# Designing a minibinder against an AMP-dependent synthetase/ligase domain protein from Enterococcus

The target is an AMP-dependent synthetase/ligase domain-containing protein from Enterococcus, and the starting design is a 71-residue minibinder.

Target sequence: MMETITYSPLNLFTNFQEAAANFSETPIIFDEPLSAFPELGLETTYKKCCESVLKRAYQLAHLGVKSGDKVIIYKSSAFDTYLLAVSVSYLGAVPVMTSYHLPTTTMEVFIDRLEDPFILFDDETKKRVREISNGTKSKQIPNPWC

Starting design: MIEIEKFGDDEYELRLPGGARVIYRRKDVDKVRSFVEEVSSIADPFLVLAYLFQLWASGEVAPQKLRFRRD

In silico complex, binder last:
């Protein structure tokens, strides 16, 4: 069973922000737009990623994510999965990173264990999310919500 | 074990856990490889990325370019 990760000693937002300060102009290139961060386009910088992370944190707060909440990130592997975790961390919530290959039965266990978590998902996992038998015990947010 | 590809004359692309691909100059490649392999032995892919940002915050290595591909 995969353990829920708490990043108190590695504060995701603080480390992300400090790395951006050191390498703000380092280019970041995508082969295709990030579905959770389409405004970043195909070529961006670490500094612009920081700005978008804060915008997503605000949007998540508007949808009801609060400090201490558990937020499962169940989407295809891409850099926007990490950026979403940073956004969740900024709010004081707990990002729960999962492989998008995990079956619905594993997700059902996570939902029961985490007690009413949020679930961020994308087009690649949406069918599996619909198949989760205890899905009503979660608040499901589709990944491309800009 | 991470995959490494020559990206340019003095640039190497390291395929990191979580789908990240980061370009480093040769002088940084071995340190990043050793770091990622050590952290991966004790952590899931999410922690590897978090520790990489900690490494970058330290200034010990200089990422030249970050590339992200979907499989």
């Amino acid at each position: 069973m995969m353990e829920t990760i708490t990043y108190s000693p590695l504060n995701l937002f603080t480390n992300f922000q400090e790395a951006a300060a050191n390498f703000s102009e380092t280019p970041i290139i995508f082969d295709e737009p990030l579905s959770a961060f389409p405004e970043l386009g195909l070529e961006t910088t670490y500094k612009k990623c920081c700005e978008s992370v804060l915008k997503r944190a605000y949007q998540l707060a508007h949808l009801g994510v609060k400090s201490g909440d558990k937020v499962i990130i169940y989407k295809s592997s891409a850099f926007d999965t990490y950026l979403l975790a940073v956004s969740v961390s900024y709010l004081g919530a707990v990002p729960v990173m999962t492989s998008y290959h995990l079956p619905t039965t594993t997700m059902e266990v996570f939902i029961d264990r985490l007690e009413d978590p949020f679930i961020l998902f994308d087009d690649e996992t949406k069918k599996r999310v619909r198949e989760i038998s205890n899905g009503t015990k979660s608040k499901q947010i589709p990944n491309p919500w800009c | 074990m991470i995959e490494i590809e020559k990206f340019g004359d003095d640039e190497y692309e390291l395929r990191l856990p979580g789908g990240a691909r980061v370009i480093y100059r040769r002088k940084d490649v071995d340190k990043v490889r050793s770091f990622v392999e050590e952290v991966s032995s004790i952590a899931d892919p999410f922690l590897v990325l978090a520790y990489l940002f900690q490494l970058w915050a330290s200034g010990e290595v200089a990422p030249q370019k970050l590339r992200f591909r979907r499989d």

Every structure and every statement about binding below is a computed estimate that seems reasonable, not a laboratory measurement.

## 1. A57->V

A57->V: predicted binding deteriorates versus the working design. A57 is on helix 2 of the binder, where its small side chain sits against the target's E18 and its backbone H-bonds to the target's N22. With V57 the model no longer finds a reliable placement at the interface, so neither contact can be counted on. Valine is bulkier than alanine, and the likely problem is a lack of room beside the target helix that carries E18 and N22. The working design keeps A57.

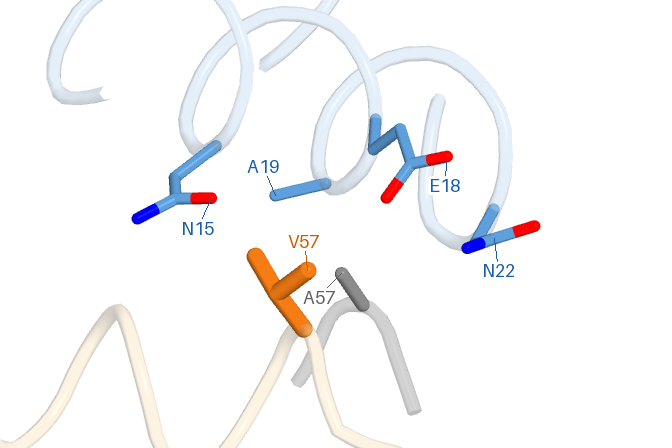
A57->V on the binder, with the old side chain in gray, the new one in orange and the target's N15, E18, A19 and N22 in blue. In every panel, a dashed line is a polar contact in that particular model; the text counts only contacts that most of the models share.

## 2. F53->Y

The binder bearing F53->Y is predicted to underperform the working design. F53, also on helix 2, reaches into an aromatic cluster on the target made of F16, Y46, F79 and Y82. Tyrosine keeps the ring and adds a hydroxyl, yet the model gives Y53 no dependable position against those residues. A plausible reading is that this largely greasy pocket has no good use for the extra polar group. The mutation is dropped and F53 stays.

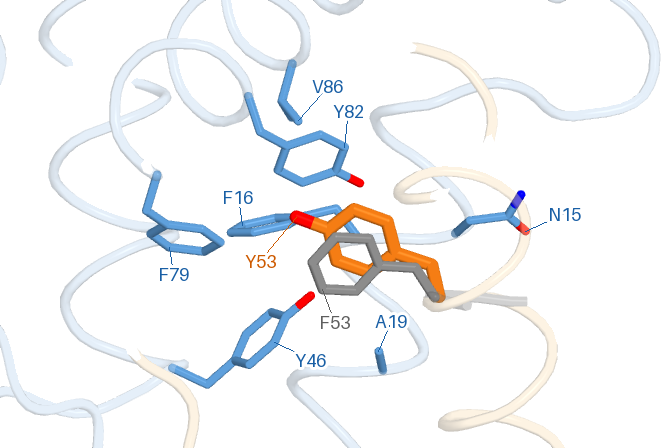
F53->Y laid onto the earlier design's pose, with the target's F16, Y46, F79 and Y82 among the residues drawn.

## 3. F46->Y

After F46->Y, the binder is predicted to bind more tightly than the working design. F46 is on helix 2, and in the working design its ring lies against the target's Y82 and M97. Y46 keeps both neighbors, adds contact with the target's T81 and forms an H-bond to the target's S77. Elsewhere, the binder's W56 picks up the target's A19, while the binder's Y51 lets go of the target's L10. The hydroxyl probably helps because here, at the edge of a greasy patch, it has a polar partner. F46->Y is carried forward into the working design.

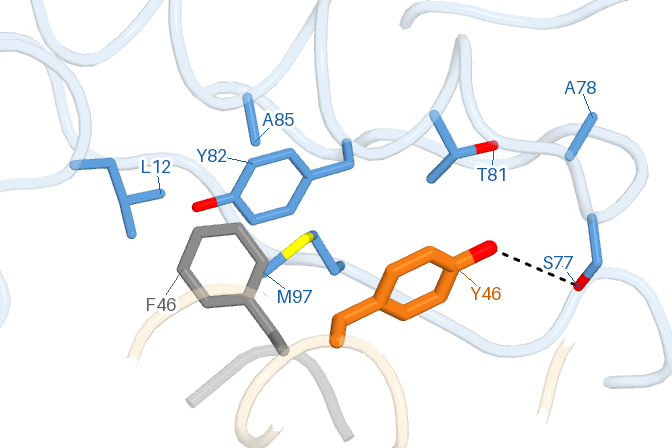
F46->Y on the binder, near the target's S77, T81, Y82 and M97.

## 4. Q64->W

What the Q64->W variant does to predicted binding, relative to the working design, is reduce it, and by a wide margin. Q64 is on strand 4 of the binder and makes only light contact with the target's T26 and P27. It seems a harmless place to add a large aromatic ring, but the model cannot place W64 with any assurance. The original contacts are too slight to explain so large a drop. The much greater size of tryptophan may disturb the neighboring strand residues, though that is only an inference. Q64 remains.

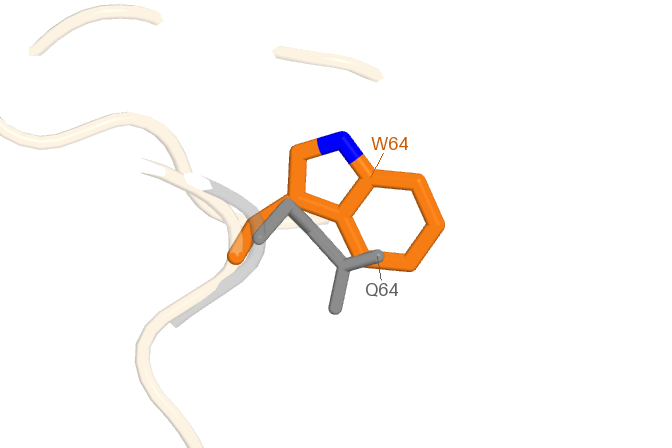
Q64->W laid onto the earlier design's pose, with no target residue close enough to be drawn.

## 5. L49->E

Given L49->E, the variant is expected to fall far short of the working design in binding the target. L49 is on helix 2, where its greasy side chain covers the target's F79 and Y82. Glutamate puts a negative charge in the same place, and the model offers no trustworthy pose for it. The likely cause is simple: a charged group gains little from two aromatic rings and loses the water it would rather keep. The working design retains L49.

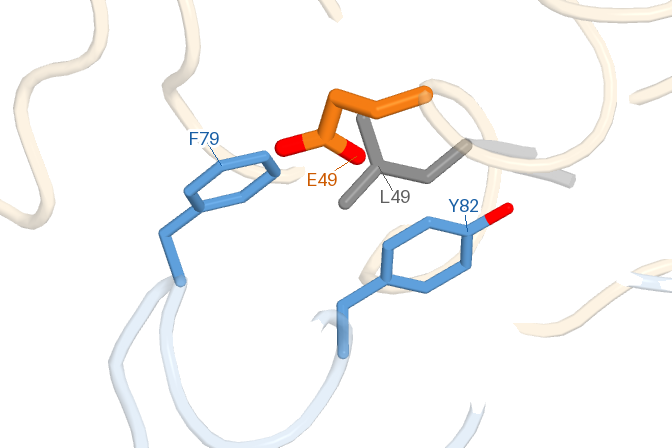
L49->E laid onto the earlier design's pose, facing the target's F79 and Y82.

## 6. K65->H

K65->H: predicted binding deteriorates sharply versus the working design. K65 is on strand 4, and its long side chain lies along the target's I29, a residue in the target strand that this part of the binder pairs with. H65 has no settled position in the model, so the contact with I29 cannot be relied on. Histidine is shorter than lysine and less dependably charged, and either difference could matter; the contacts don't separate them. K65 is kept.

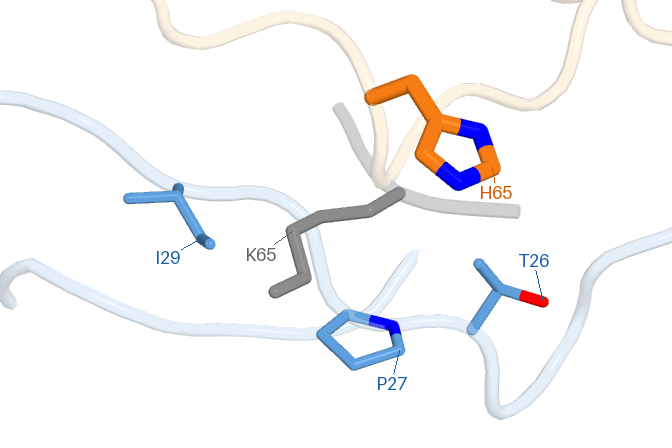
K65->H on the binder, beside the target's T26, P27 and I29.

## 7. Q54->D

The binder bearing Q54->D is predicted to underperform the working design by a large margin. Q54, on helix 2, touches the target's N15, a polar residue on a target helix. D54 is shorter and negatively charged, and the model does not hold it in any clear arrangement. Glutamine is neutral and long enough to meet N15, so the loss of reach, the added charge or both may be to blame. The mutation is not adopted.

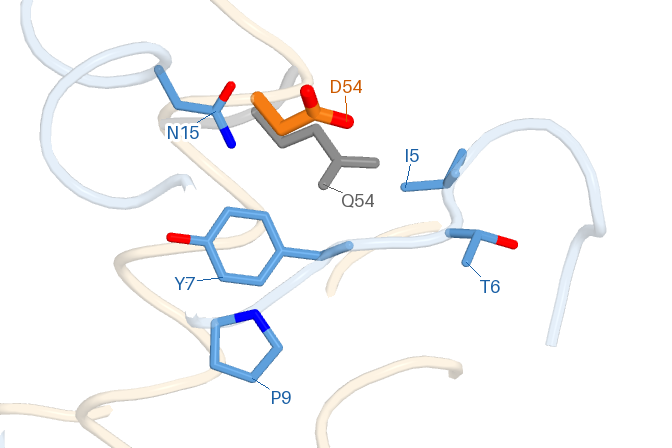
Q54->D on the binder, with the target's N15 and the nearby I5, T6, Y7 and P9.

## 8. F68->I

After F68->I, the binder is predicted to bind much more tightly than the working design. F68 is on strand 4. Its ring touches the target's I28, F30 and F79, while its backbone H-bonds with the backbone of the target's I29 and D31. I68 preserves that backbone pairing and still meets F30 and F79, giving up only the contact with I28. Isoleucine is smaller but still greasy, so it suits this surface. Even so, a contact list that gets shorter does not explain a gain of this size. F68->I joins the working design.

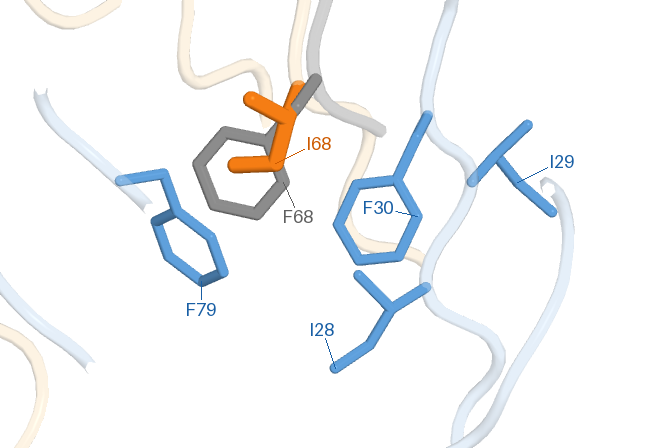
F68->I on the binder, next to the target's I28, I29, F30 and F79.

## 9. Y51->W

What the Y51->W variant does to predicted binding, relative to the working design, is improve it. Y51 is on helix 2 and, since F46->Y came in, has had no lasting contact with the target. W51 has none either. The one recorded change is at a distance: the binder's P63 now touches the target's Y46. Tryptophan offers a larger greasy surface than tyrosine, which may help in passing encounters with the target, but the contacts leave the gain largely unexplained. The working design now carries W51.

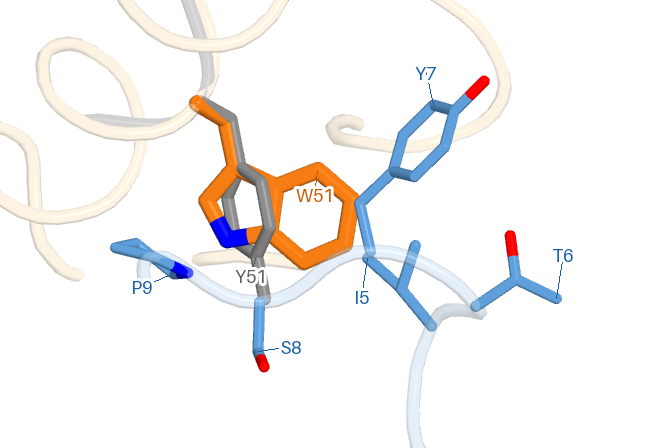
Y51->W on the binder, shown with the target's I5, T6, Y7, S8 and P9.

## 10. L47->E

Given L47->E, the variant is expected to fall far short of the working design in binding the target. L47 is on helix 2. It touches the target's I5 in the starting design but has no steady partner in the working design. E47 cannot be placed reliably. The mutation swaps a greasy side chain for a negatively charged one, a poor match for a residue like I5 if the two still meet now and then. With no firm contact to lose, the size of the drop stays partly unexplained. L47 is retained.

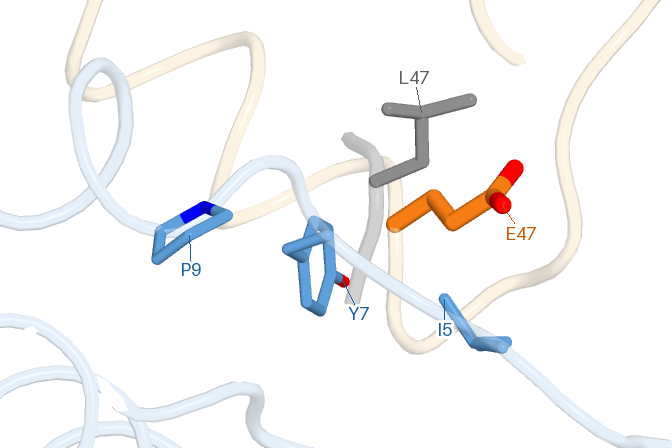
L47->E on the binder, near the target's I5, Y7 and P9.

## 11. W56->F

W56->F: predicted binding deteriorates versus the working design. W56 is on helix 2, with its large ring system against the target's A19, F23 and Y46 and its backbone H-bonded to the target's N22. F56 keeps A19, F23 and the backbone H-bond but no longer reaches Y46. The binder's P63 and L66 lose Y46 as well, and K65 loses the target's P27. In partial exchange, the binder's F53 gains Y46 and F79, and P63 gains T26. Phenylalanine is probably too small to fill the space tryptophan occupies. W56 stays.

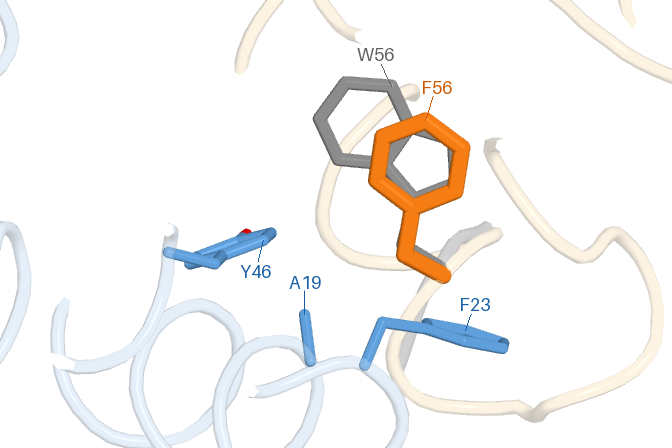
W56->F on the binder, against the target's A19, F23 and Y46.

## 12. R69->K

The binder bearing R69->K is predicted to perform like the working design. R69 is in the loop after strand 4 and only grazes the target's D31. K69 does the same. Both side chains are long and positively charged, so either can sit near the acidic D31, and with so light a contact the exchange would be expected to matter little. As nothing is gained, the working design keeps R69.

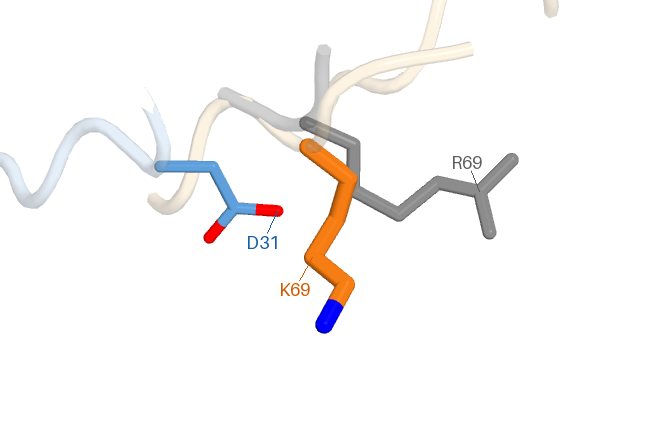
R69->K on the binder, close to the target's D31.

## 13. F53->H

After F53->H, the binder is predicted to bind more loosely than the working design. In the current working design, F53 lies against the target's F16 and Y82. H53 holds on to both, adds A19 and forms H-bonds to the target's Y46 and Y82. Other parts of the interface loosen: the binder's A57 loses the target's N15, and P63 loses Y46. On paper the new residue makes more contacts, yet the prediction is worse. As with F53->Y, a more polar ring seems to suit this aromatic pocket less well than plain phenylalanine. F53 is kept again.

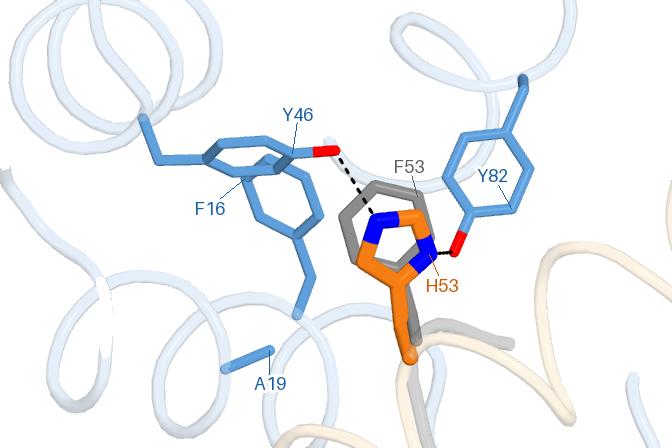
F53->H on the binder, among the target's F16, A19, Y46 and Y82.

## 14. P63->A

What the P63->A variant does to predicted binding, relative to the working design, is reduce it substantially. P63 is in the loop leading into strand 4. Its ring covers the target's F23 and Y46, and its backbone H-bonds to the target's T26. A63 has no dependable place in the model. Alanine is smaller and leaves much less surface to cover two aromatic residues, which probably accounts for part of the loss. P63 remains in the working design.

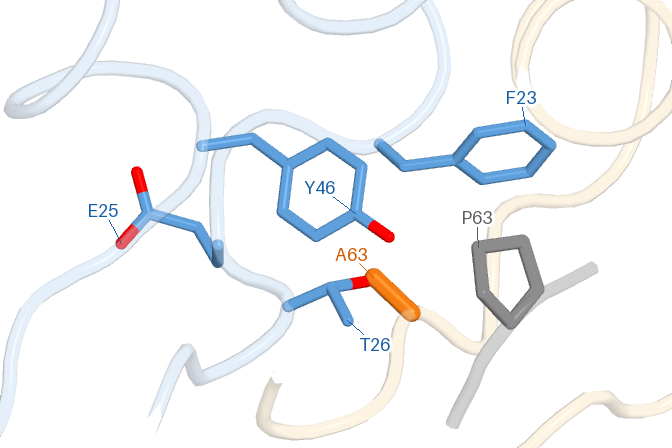
P63->A laid onto the earlier design's pose, by the target's F23, E25, T26 and Y46.

## 15. Q64->E

Given Q64->E, the variant is expected to fall far short of the working design in binding the target. Q64 still has only a light touch on the target's T26 and P27. Glutamate is almost the same size as glutamine, so this mutation mainly adds a negative charge, and the model finds no sure position for E64. Q64->W kept the position neutral but made it much larger, and it too did far worse. Being neutral or being the right size may therefore not be enough alone. Q64 is left in place.

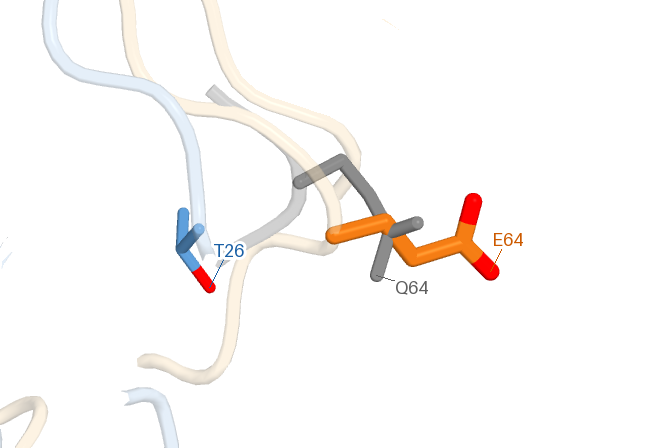
Q64->E on the binder, near the target's T26.

## 16. I42->L

I42->L: predicted binding deteriorates markedly versus the working design. I42 is in the loop before helix 2 and has no steady contact with the target. Leucine has the same number of atoms and is similarly greasy, so the mutation mainly changes the shape of the side chain. L42 nevertheless has no reliable placement. The contacts give no reason for the result; an effect within the binder itself is possible but not shown. I42 is unchanged.

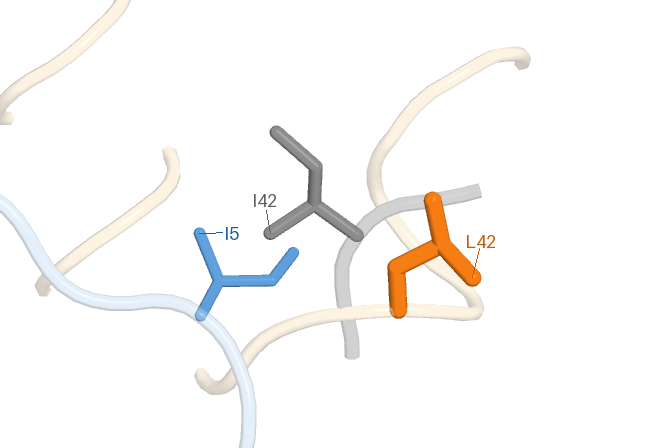
I42->L on the binder, with the target's I5.

## 17. A50->W

The binder bearing A50->W is predicted to underperform the working design by a wide margin. A50 is on helix 2 and lightly brushes the target's L12 and Y82. W50 settles against L12, and the binder's F53 gains the target's Y46 and F79 while R69 gains D31. The cost falls elsewhere: the binder's P63 and L66 both lose Y46, and the salt bridge between the binder's R67 and the target's D31 disappears. A large ring probably shifts the binder enough to weaken these contacts. A50 is kept.

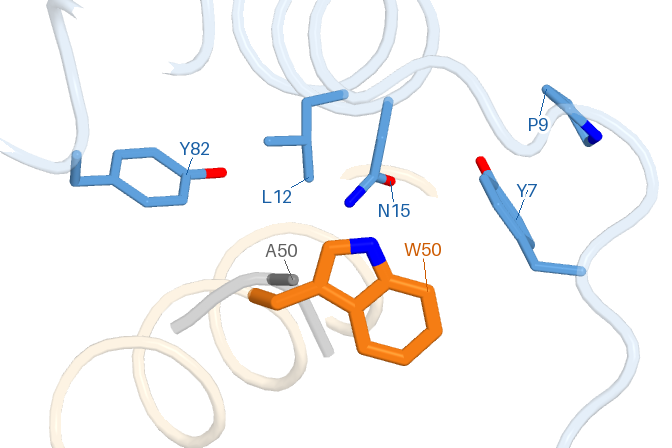
A50->W on the binder, facing the target's Y7, P9, L12, N15 and Y82.

## 18. A50->L

After A50->L, the binder is predicted to bind much more loosely than the working design. The starting point is the same small A50, just brushing the target's L12 and Y82. Leucine is greasy, as those neighbors might seem to invite, and far smaller than tryptophan, but the model cannot settle L50 against them. Since both larger side chains do far worse here, limited space is the simplest inference. The working design still has A50.

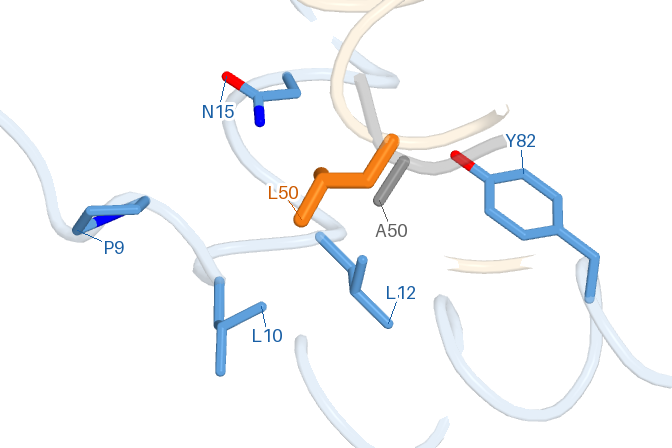
A50->L on the binder, by the target's P9, L10, L12, N15 and Y82.

## 19. W56->Y

What the W56->Y variant does to predicted binding, relative to the working design, is reduce it greatly. W56 touches the target's A19, F23 and Y46, with its backbone H-bonded to the target's N22. Y56 is still aromatic, but the model gives it no reliable position. Like phenylalanine, tyrosine is smaller than tryptophan, which may leave the site underfilled. It also brings a hydroxyl with no evident partner. W56 stays.

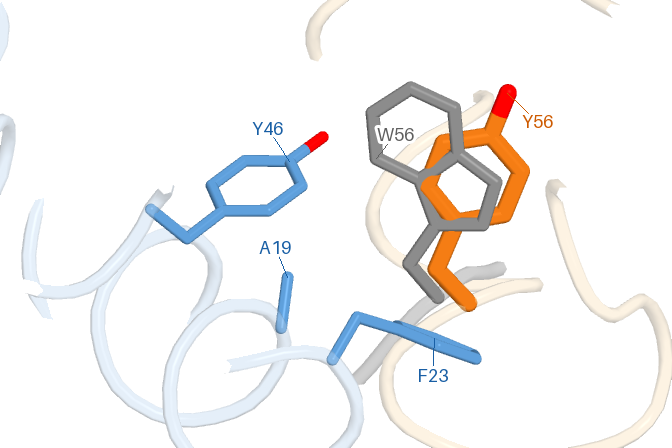
W56->Y on the binder, against the target's A19, F23 and Y46.

## The best design

The best design carries F46->Y, F68->I and Y51->W, and is predicted to bind far better than the starting design.

Final design: MIEIEKFGDDEYELRLPGGARVIYRRKDVDKVRSFVEEVSSIADPYLVLAWLFQLWASGEVAPQKLRIRRD

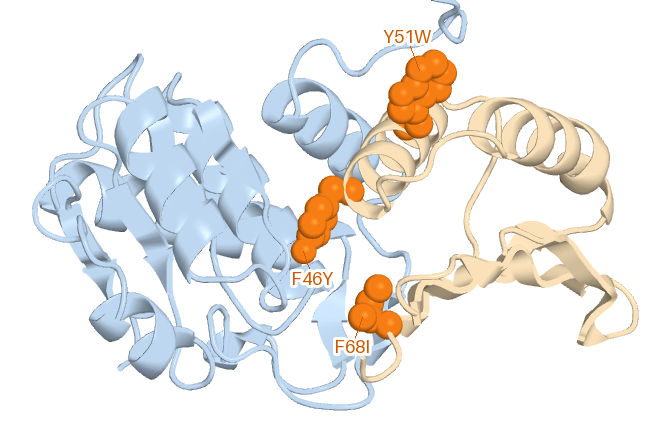
The whole final complex, with the target in pale blue, the binder in pale orange and the side chains that differ from the start as orange spheres.

## What this target wants from a binder

The predictions favor a binder that meets this target with one helix and one strand. On the helix, W56 is the anchor: it covers the target's A19, F23 and Y46, and both smaller aromatics do worse. F53 should stay a plain phenylalanine against F16 and Y82, since tyrosine and histidine both lose ground. L49 should stay greasy over Y82. Position 46 favors tyrosine, beside the target's A78, T81, Y82 and M97, although its H-bond to S77 is not among the final design's contacts.

A50 and A57 call for small side chains, as every larger residue tried there does worse. Q54 suits the target's N15 better than a shorter, charged aspartate does.

In the loop and strand, P63 is favored over alanine against the target's F23 and Y46, and K65 over histidine beside P27 and I29. I68 pairs with the target strand through its backbone and covers F30 and F79 with a modest greasy side chain. Near the target's D31, a positive charge at position 69 can be arginine or lysine. R67 forms a salt bridge with D31, and R70 lies by E32, but neither was varied.

The things to avoid are negative charge at positions 47, 49, 54 and 64, and added bulk at 50, 57 and 64. Some preferences, such as W51, I42 and Q64, go beyond what the contacts explain, so they are best treated as observations about this design rather than general rules.